Side-chain changes in a minibinder against a PTS IIA subunit

The starting design was an 80-residue helical minibinder that laid its first and third helices against a helical face of the target, the IIA subunit of a sugar phosphotransferase system (PTS) from Bacillota.

Target sequence: MTDRSKMSLEEISFQIILYAGNARSFSMEGIALAREKKFEEARKKIEDAESAFVEAHHFQTELLQTEANGEPITPSVLLVHAQDHLMTSMTVKELAAEIIFLHESK

Starting design: SLLEIRRRNFAELKVVIEYIIKDYRRRAKKLPRKRKALLRKIDAAEDLLNEIARSGDPDPDKVAELKARLLDIIREVNNR

This is the structural model for those sequences.
Amino acid sequence: MTDRSKMSLEEISFQIILYAGNARSFSMEGIALAREKKFEEARKKIEDAESAFVEAHHFQTELLQTEANGEPITPSVLLVHAQDHLMTSMTVKELAAEIIFLHESK
Amino acid sequence: SLLEIRRRNFAELKVVIEYIIKDYRRRAKKLPRKRKALLRKIDAAEDLLNEIARSGDPDPDKVAELKARLLDIIREVNNR
């Protein structure tokens, strides 16, 4: 092991859950703001959601790199939960952007 | 409402954090050199979790602090 600060599977999983949850929360906030016709604020929330999702994806990439380097990964309930958060947050983020666009386009 | 969104997001996070607290309290008891300090950190994180849960309005700054405390605990246990 050349780096003693290497993240554990549990830390990676928790980080994915945190950032994906933030992305989902920001996405839903954007929709709520668009319903109130606060479109500039809604777009800012989607930008925040995109940034949070990028962070979640970076941790997912680290997980894949660990497995590709030959370190075995045993799935856990926490890891499975993290994957669910990552994929659902991506879907919610993308749909929220479309919903905001529709509200703005009247 | 924005409050409703924050409450829902926190409720989902709380389930995960409760799991981490329970699992890591068990792990910390098996680390003789770190046990006392780790258990104190875990207790403090649980106190903060309960404080946020009782408030009814999850303060984003306190939620961020809770997340940071949990990450620190995870790192310390796994760096053994």
């Amino acid at each position: 092991m050349t780096d003693r600060s290497k993240m554990s599977l549990e830390e990676i999983s928790f980080q994915i859950i945190l950032y994906a949850g933030n992305a989902r929360s920001f996405s839903m906030e954007g929709i709520a703001l668009a319903r109130e016709k606060k479109f500039e604020e809604a777009r800012k929330k989607i930008e925040d959601a995109e940034s949070a999702f990028v962070e979640a994806h970076h941790f997912q990439t680290e997980l894949l790199q660990t497995e590709a380097n030959g370190e075995p990964i045993t799935p856990s309930v926490l890891l499975v939960h993290a994957q669910d958060h990552l994929m659902t947050s991506m879907t919610v983020k993308e749909l929220a952007a479309e919903i905001i666009f529709l509200h703005e386009s009247k | 409402s924005l409050l409703e969104i924050r409450r829902r997001n926190f409720a989902e996070l709380k389930v995960v954090i409760e799991y981490i607290i329970k699992d890591y309290r068990r792990r910390a008891k098996k680390l003789p050199r770190k046990r006392k300090a780790l258990l104190r950190k875990i207790d403090a994180a649980e106190d903060l979790l309960n404080e946020i849960a009782r408030s009814g309005d999850p303060d984003p700054d306190k939620v961020a602090e809770l997340k940071a405390r949990l990450l620190d605990i995870i790192r310390e246990v796994n760096n053994r």

The binder's Val16, Ile17 and Ile20 on the first helix, and Leu70, Leu71 and Ile74 on the third, gathered around the target's Phe14. Farther out, the binder's Glu12, Arg27 and Arg75 formed salt bridges with the target's Arg24, Glu10 and Glu11, respectively. All structures and binding effects described here were computed, and none was measured.

The first candidate changed the binder's Lys67 to Glu and scored about level with the start. Glutamate kept the packing against the target's Leu18 but lost the hydrogen bond to its Asn22, which suggests that this bond contributed little. Lysine stayed.

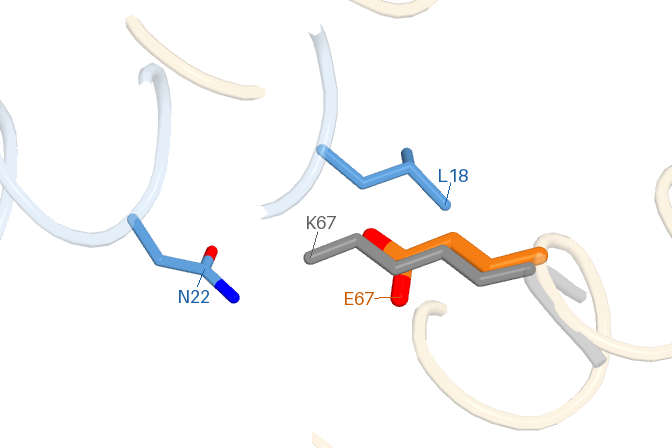
Lys67 to Glu beside the target's Leu18 and Asn22, with the old side chain gray, the new one orange and target residues blue. Only one of the repeated predictions is pictured each time, with dashes for its possible hydrogen bonds; the discussion ignores those that don't recur across predictions.

Changing Leu70 to Trp made no clear difference to the score. The indole packed on the target's Phe14 as leucine had, but the binder's Ile17 and Ile20 lost touch with that ring, while its Tyr24 gained a hydrogen bond to the target's Glu10. Gains and losses may have cancelled, and the change was dropped.

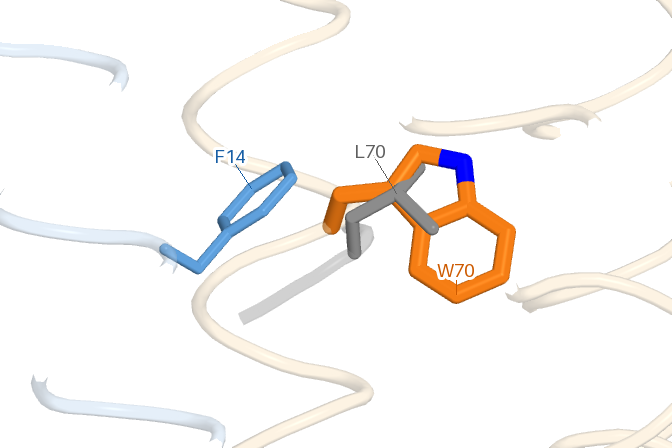
Leu70 to Trp, with the target's Phe14.

Leu71 to Tyr was computed to be highly unfavorable. Leucine had rested against the target's Phe14, Gln15 and Leu18, whereas with tyrosine the binder could not be placed reliably. A large, rigid ring may have been hard to accommodate there.

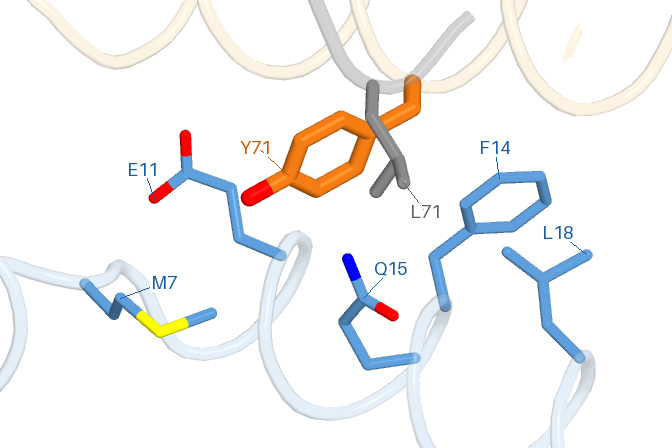
Leu71 to Tyr among the target's Met7, Glu11, Phe14, Gln15 and Leu18.

Leu70 to Ile was predicted to stabilize the complex, and this candidate became the best design so far. Both isomers packed on the target's Phe14, so the contacts do not explain the gain. Branching nearer the backbone may simply have fitted the space better.

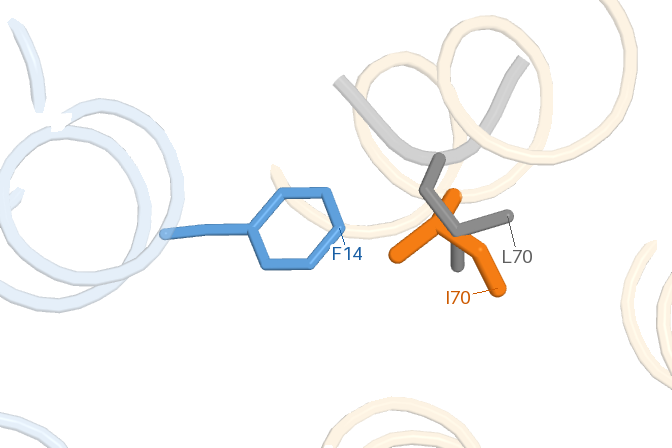
Leu70 to Ile against the target's Phe14.

With Ile70 in place, Ile20 to Leu was superior by the score and was also carried forward. Leucine maintained the contact with the target's Phe14. Around it, the binder's Tyr24 and Asn78 gained hydrogen bonds to the target's Glu10, although Asp23 came near that like charge and Tyr19 left the target's Leu78. Leucine generally suits a helix better than isoleucine, and it may have let this one settle more comfortably.

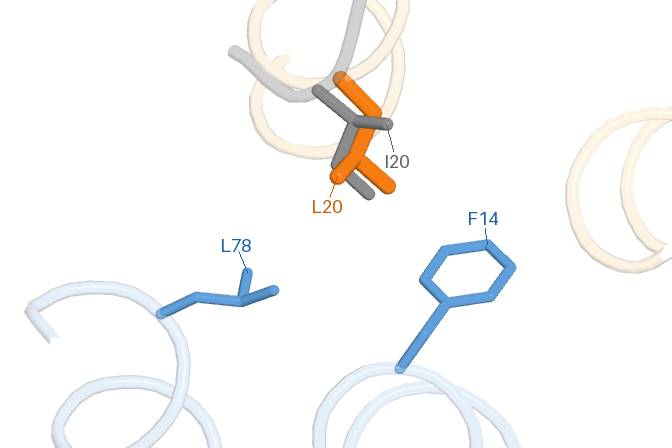
Ile20 to Leu, with the target's Phe14 and Leu78.

The next candidate, Leu20 to Trp, was far inferior by the score to the best design so far. Where leucine had lain against the target's Phe14, tryptophan left the binder without a dependable modelled position. The indole was probably too large for this spot.

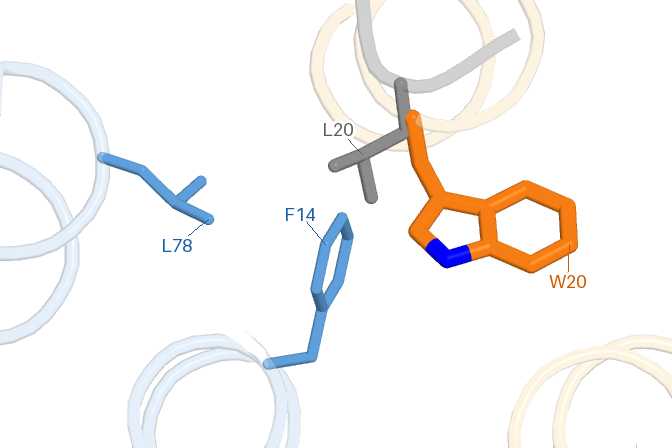
Leu20 to Trp near the target's Phe14 and Leu78.

Leu71 to Phe was predicted to destabilize the complex. In the best design so far, leucine touched the target's Phe14 and Gln15. Phenylalanine reached Glu11 and Leu18 as well, while the binder's Lys67 lost its hydrogen bond to the target's Asn22. Wider contact evidently did not mean a better fit.

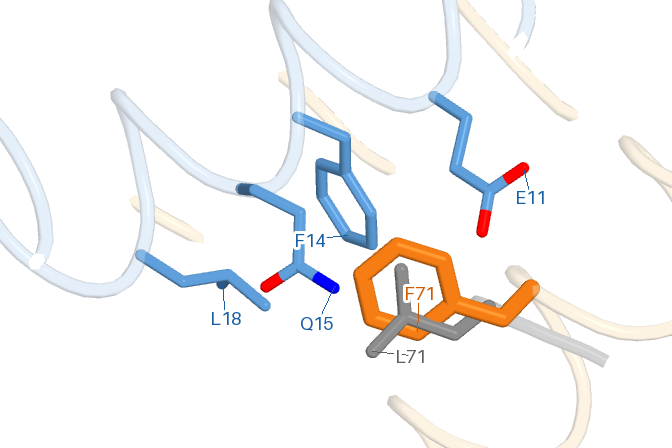
Leu71 to Phe amid the target's Glu11, Phe14, Gln15 and Leu18.

At the same position, Leu71 to Lys was computed to be unfavorable. Lysine lay along the target's Phe14 and Leu18 and gave up Gln15. It formed no salt bridge with the nearby Glu11, so its charge probably sat uncompensated beside a nonpolar surface.

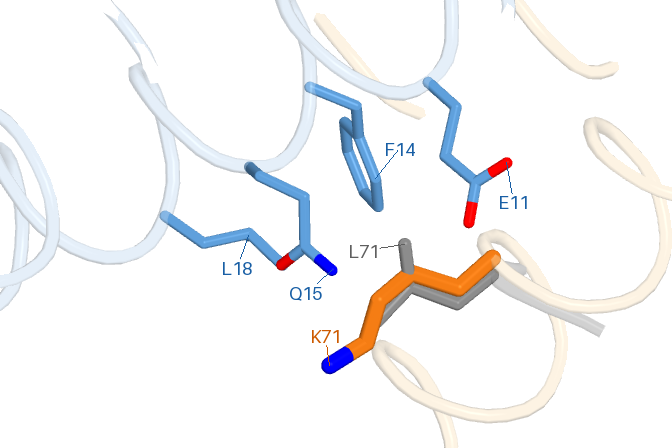
Leu71 to Lys, with the target's Glu11, Phe14, Gln15 and Leu18.

Leu71 to Tyr, now made in the design carrying Ile70 and Leu20, was predicted to destabilize the complex greatly. Tyrosine kept leucine's contacts, extended to the target's Met7 and Glu11, and hydrogen-bonded to the latter. Across the interface, however, the binder's Val16 and Ile17 came off the target's Phe14. The ring may have won peripheral contacts at the expense of central packing.

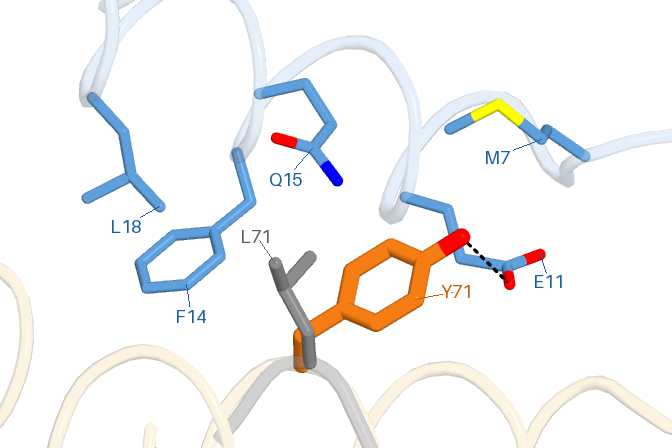
Leu71 to Tyr alongside the target's Met7, Glu11, Phe14, Gln15 and Leu18.

Changing Ile74 to Val gave a candidate that was much inferior by the score. Isoleucine had spanned the target's Glu10, Glu11 and Phe14. Valine, one carbon shorter, still touched the glutamates but no longer reached the ring, and the resulting gap is the likely cause of so large a loss.

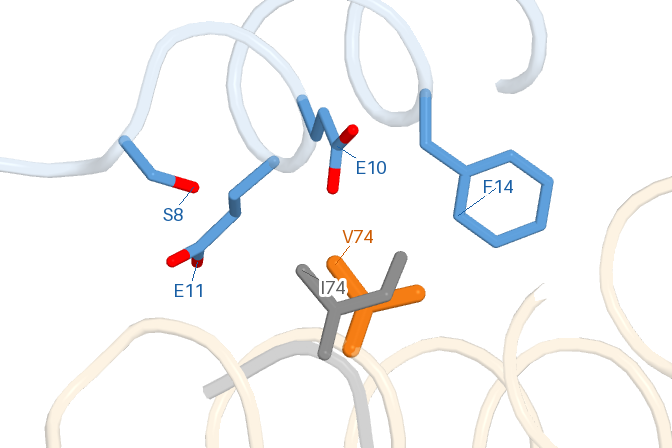
Ile74 to Val, with the target's Ser8, Glu10, Glu11 and Phe14.

The computed effect of Leu71 to Gln was unfavorable. Glutamine hydrogen-bonded to the target's Gln15 but surrendered leucine's packing, including that on Phe14. A polar bond, which has to compete with water, was apparently a poor substitute.

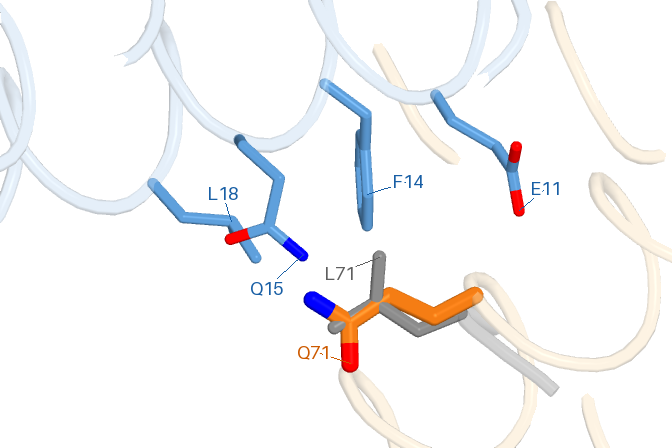
Leu71 to Gln near the target's Glu11, Phe14, Gln15 and Leu18.

On the first helix, Val16 to Gly was inferior by the score. Valine had packed on the target's Phe14, and glycine made no lasting contact. The binder's Leu13 and Tyr19 picked up packing on the target's Phe14 and Leu78, respectively, but the salt bridge from Glu12 to the target's Arg24 disappeared. Glycine probably both left a hollow and loosened the helix.

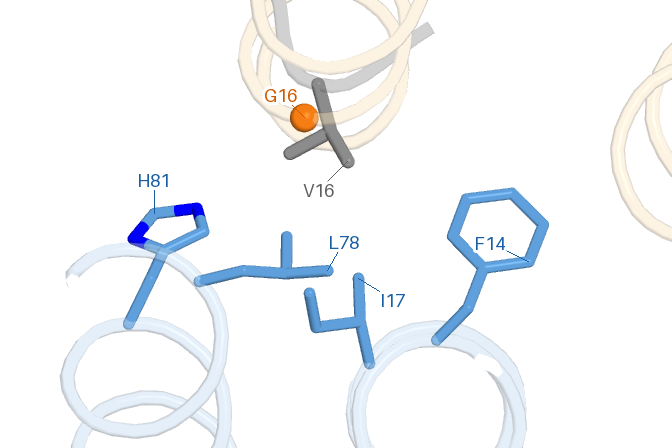
Val16 to Gly, with the target's Phe14, Ile17, Leu78 and His81.

Leu20 to Asn was computed to be strongly unfavorable. Asparagine lost the packing on the target's Phe14 and only grazed its Glu10 and Leu78. Taken with the other residues tried here, this suggested a need for a nonpolar side chain of moderate size.

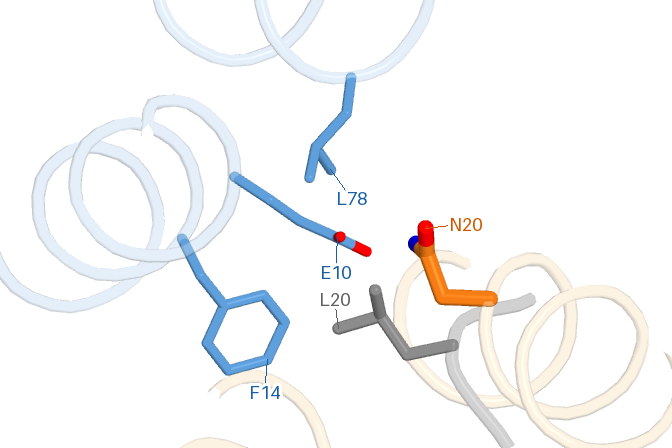
Leu20 to Asn beside the target's Glu10, Phe14 and Leu78.

A candidate combining Glu12 to Arg with Leu71 to Ile left the score essentially unchanged. Arginine replaced the salt bridge to the target's Arg24 with a close approach of like charges. Isoleucine held on to the target's Phe14 but not Gln15, and the binder's Leu13 also came onto Phe14. Both changes may have been mild, or one may have offset the other. Neither was kept.

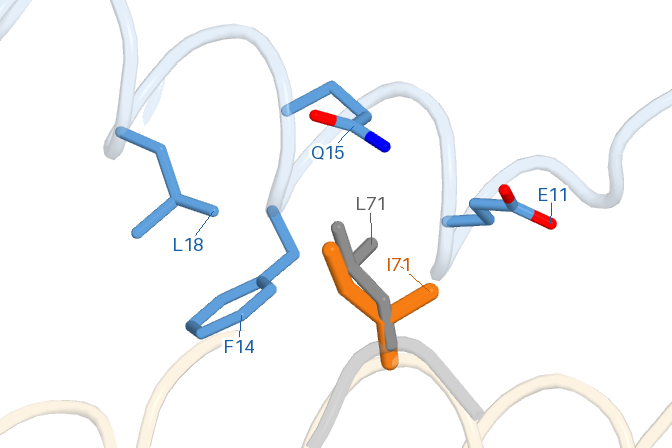
Leu71 to Ile, with the target's Glu11, Phe14, Gln15 and Leu18.

For Leu71 to Glu, the prediction was a less stable complex. Glutamate still touched the target's Phe14 and exchanged packing on Gln15 for a hydrogen bond to it. As with lysine and glutamine, a polar group seemed ill suited to a place that leucine had filled with hydrocarbon.

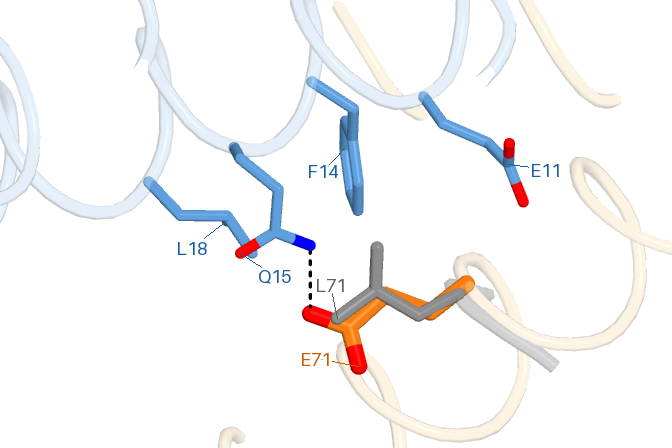
Leu71 to Glu among the target's Glu11, Phe14, Gln15 and Leu18.

Arg27 to Ser was computed to be roughly neutral. Serine lost the salt bridge to the target's Glu10 and found no steady partner, while the binder's Ile5, Leu13 and Asn78 gained packing on the target's Ser25, Phe14 and Glu10, respectively. Either the bridge was worth little or this packing made up for it. Arginine remained.

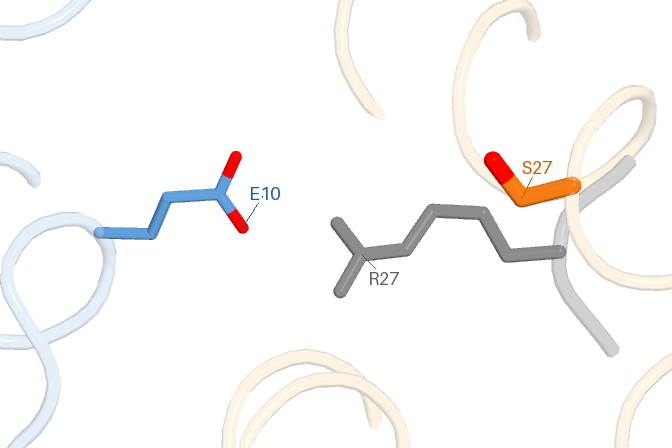
Arg27 to Ser, with the target's Glu10.

Together, Leu13 to Gln and Tyr24 to Phe were predicted to stabilize the complex, and both were kept. Leucine had only brushed the target's Phe14 and Leu18, whereas glutamine packed on Leu18 and hydrogen-bonded to Asn22. Phenylalanine, lacking the hydroxyl, gave up tyrosine's bond to the target's Glu10 and scarcely met that residue. The binder's Asn9 also bonded to Asn22 as Lys67 let go, and Leu2 and Ile5 gained packing on the target's Leu33 and Ser25, respectively. An amide plausibly suits this border between nonpolar and polar surface, but neither change was tested alone, so the credit belongs to the pair.

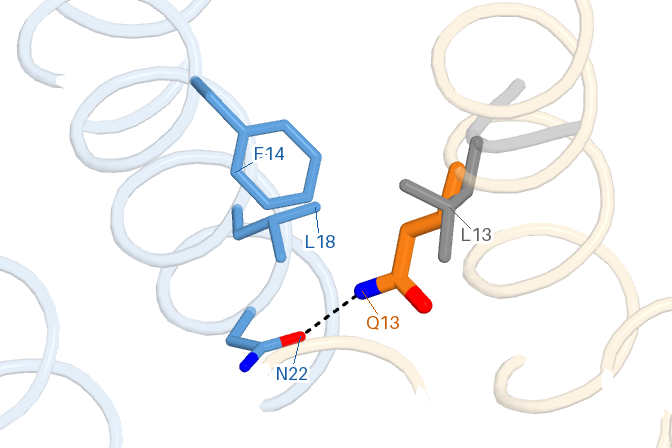
Leu13 to Gln beside the target's Phe14, Leu18 and Asn22.

That candidate was the best overall, carrying Gln13, Leu20, Phe24 and Ile70. It was far superior to the start by the score, and its interface was predicted with confidence.

Final design: SLLEIRRRNFAEQKVVIEYLIKDFRRRAKKLPRKRKALLRKIDAAEDLLNEIARSGDPDPDKVAELKARILDIIREVNNR

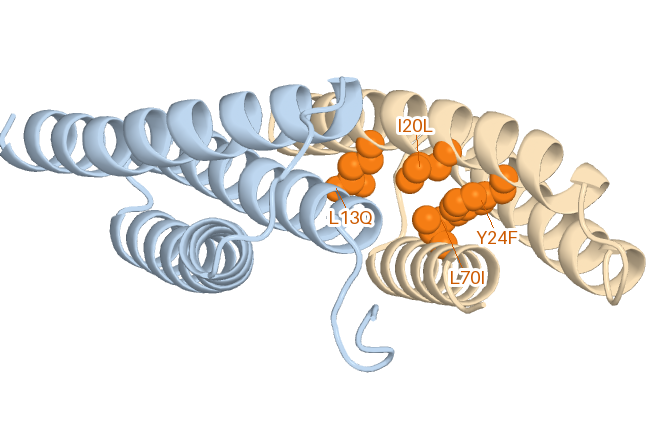
The whole final complex, with the target pale blue, the binder pale orange and side chains that differ from the start as orange spheres.

On this target, the predictions favor a close aliphatic fit around Phe14 and its neighbors. In the binder, that means leucine at 20, isoleucine at 70, isoleucine's full reach at 74 and leucine at 71, where isoleucine was tolerated in a paired change. Val16, which finally rested on the target's Ile17, is preferred to glycine. The predictions weigh against aromatic, amide or charged side chains at 71, tryptophan or asparagine at 20, and shortening 74 to valine, even when new contacts appear.

Polar groups are better placed at the rim, where the binder's Asn9 and Gln13 met the target's Asn22, with Gln13 favored in company with Phe24. The salt bridges from the binder's Glu12 and Arg27 and the hydrogen bonding of Lys67 appeared more negotiable, so the computed priority is the shape of the nonpolar center.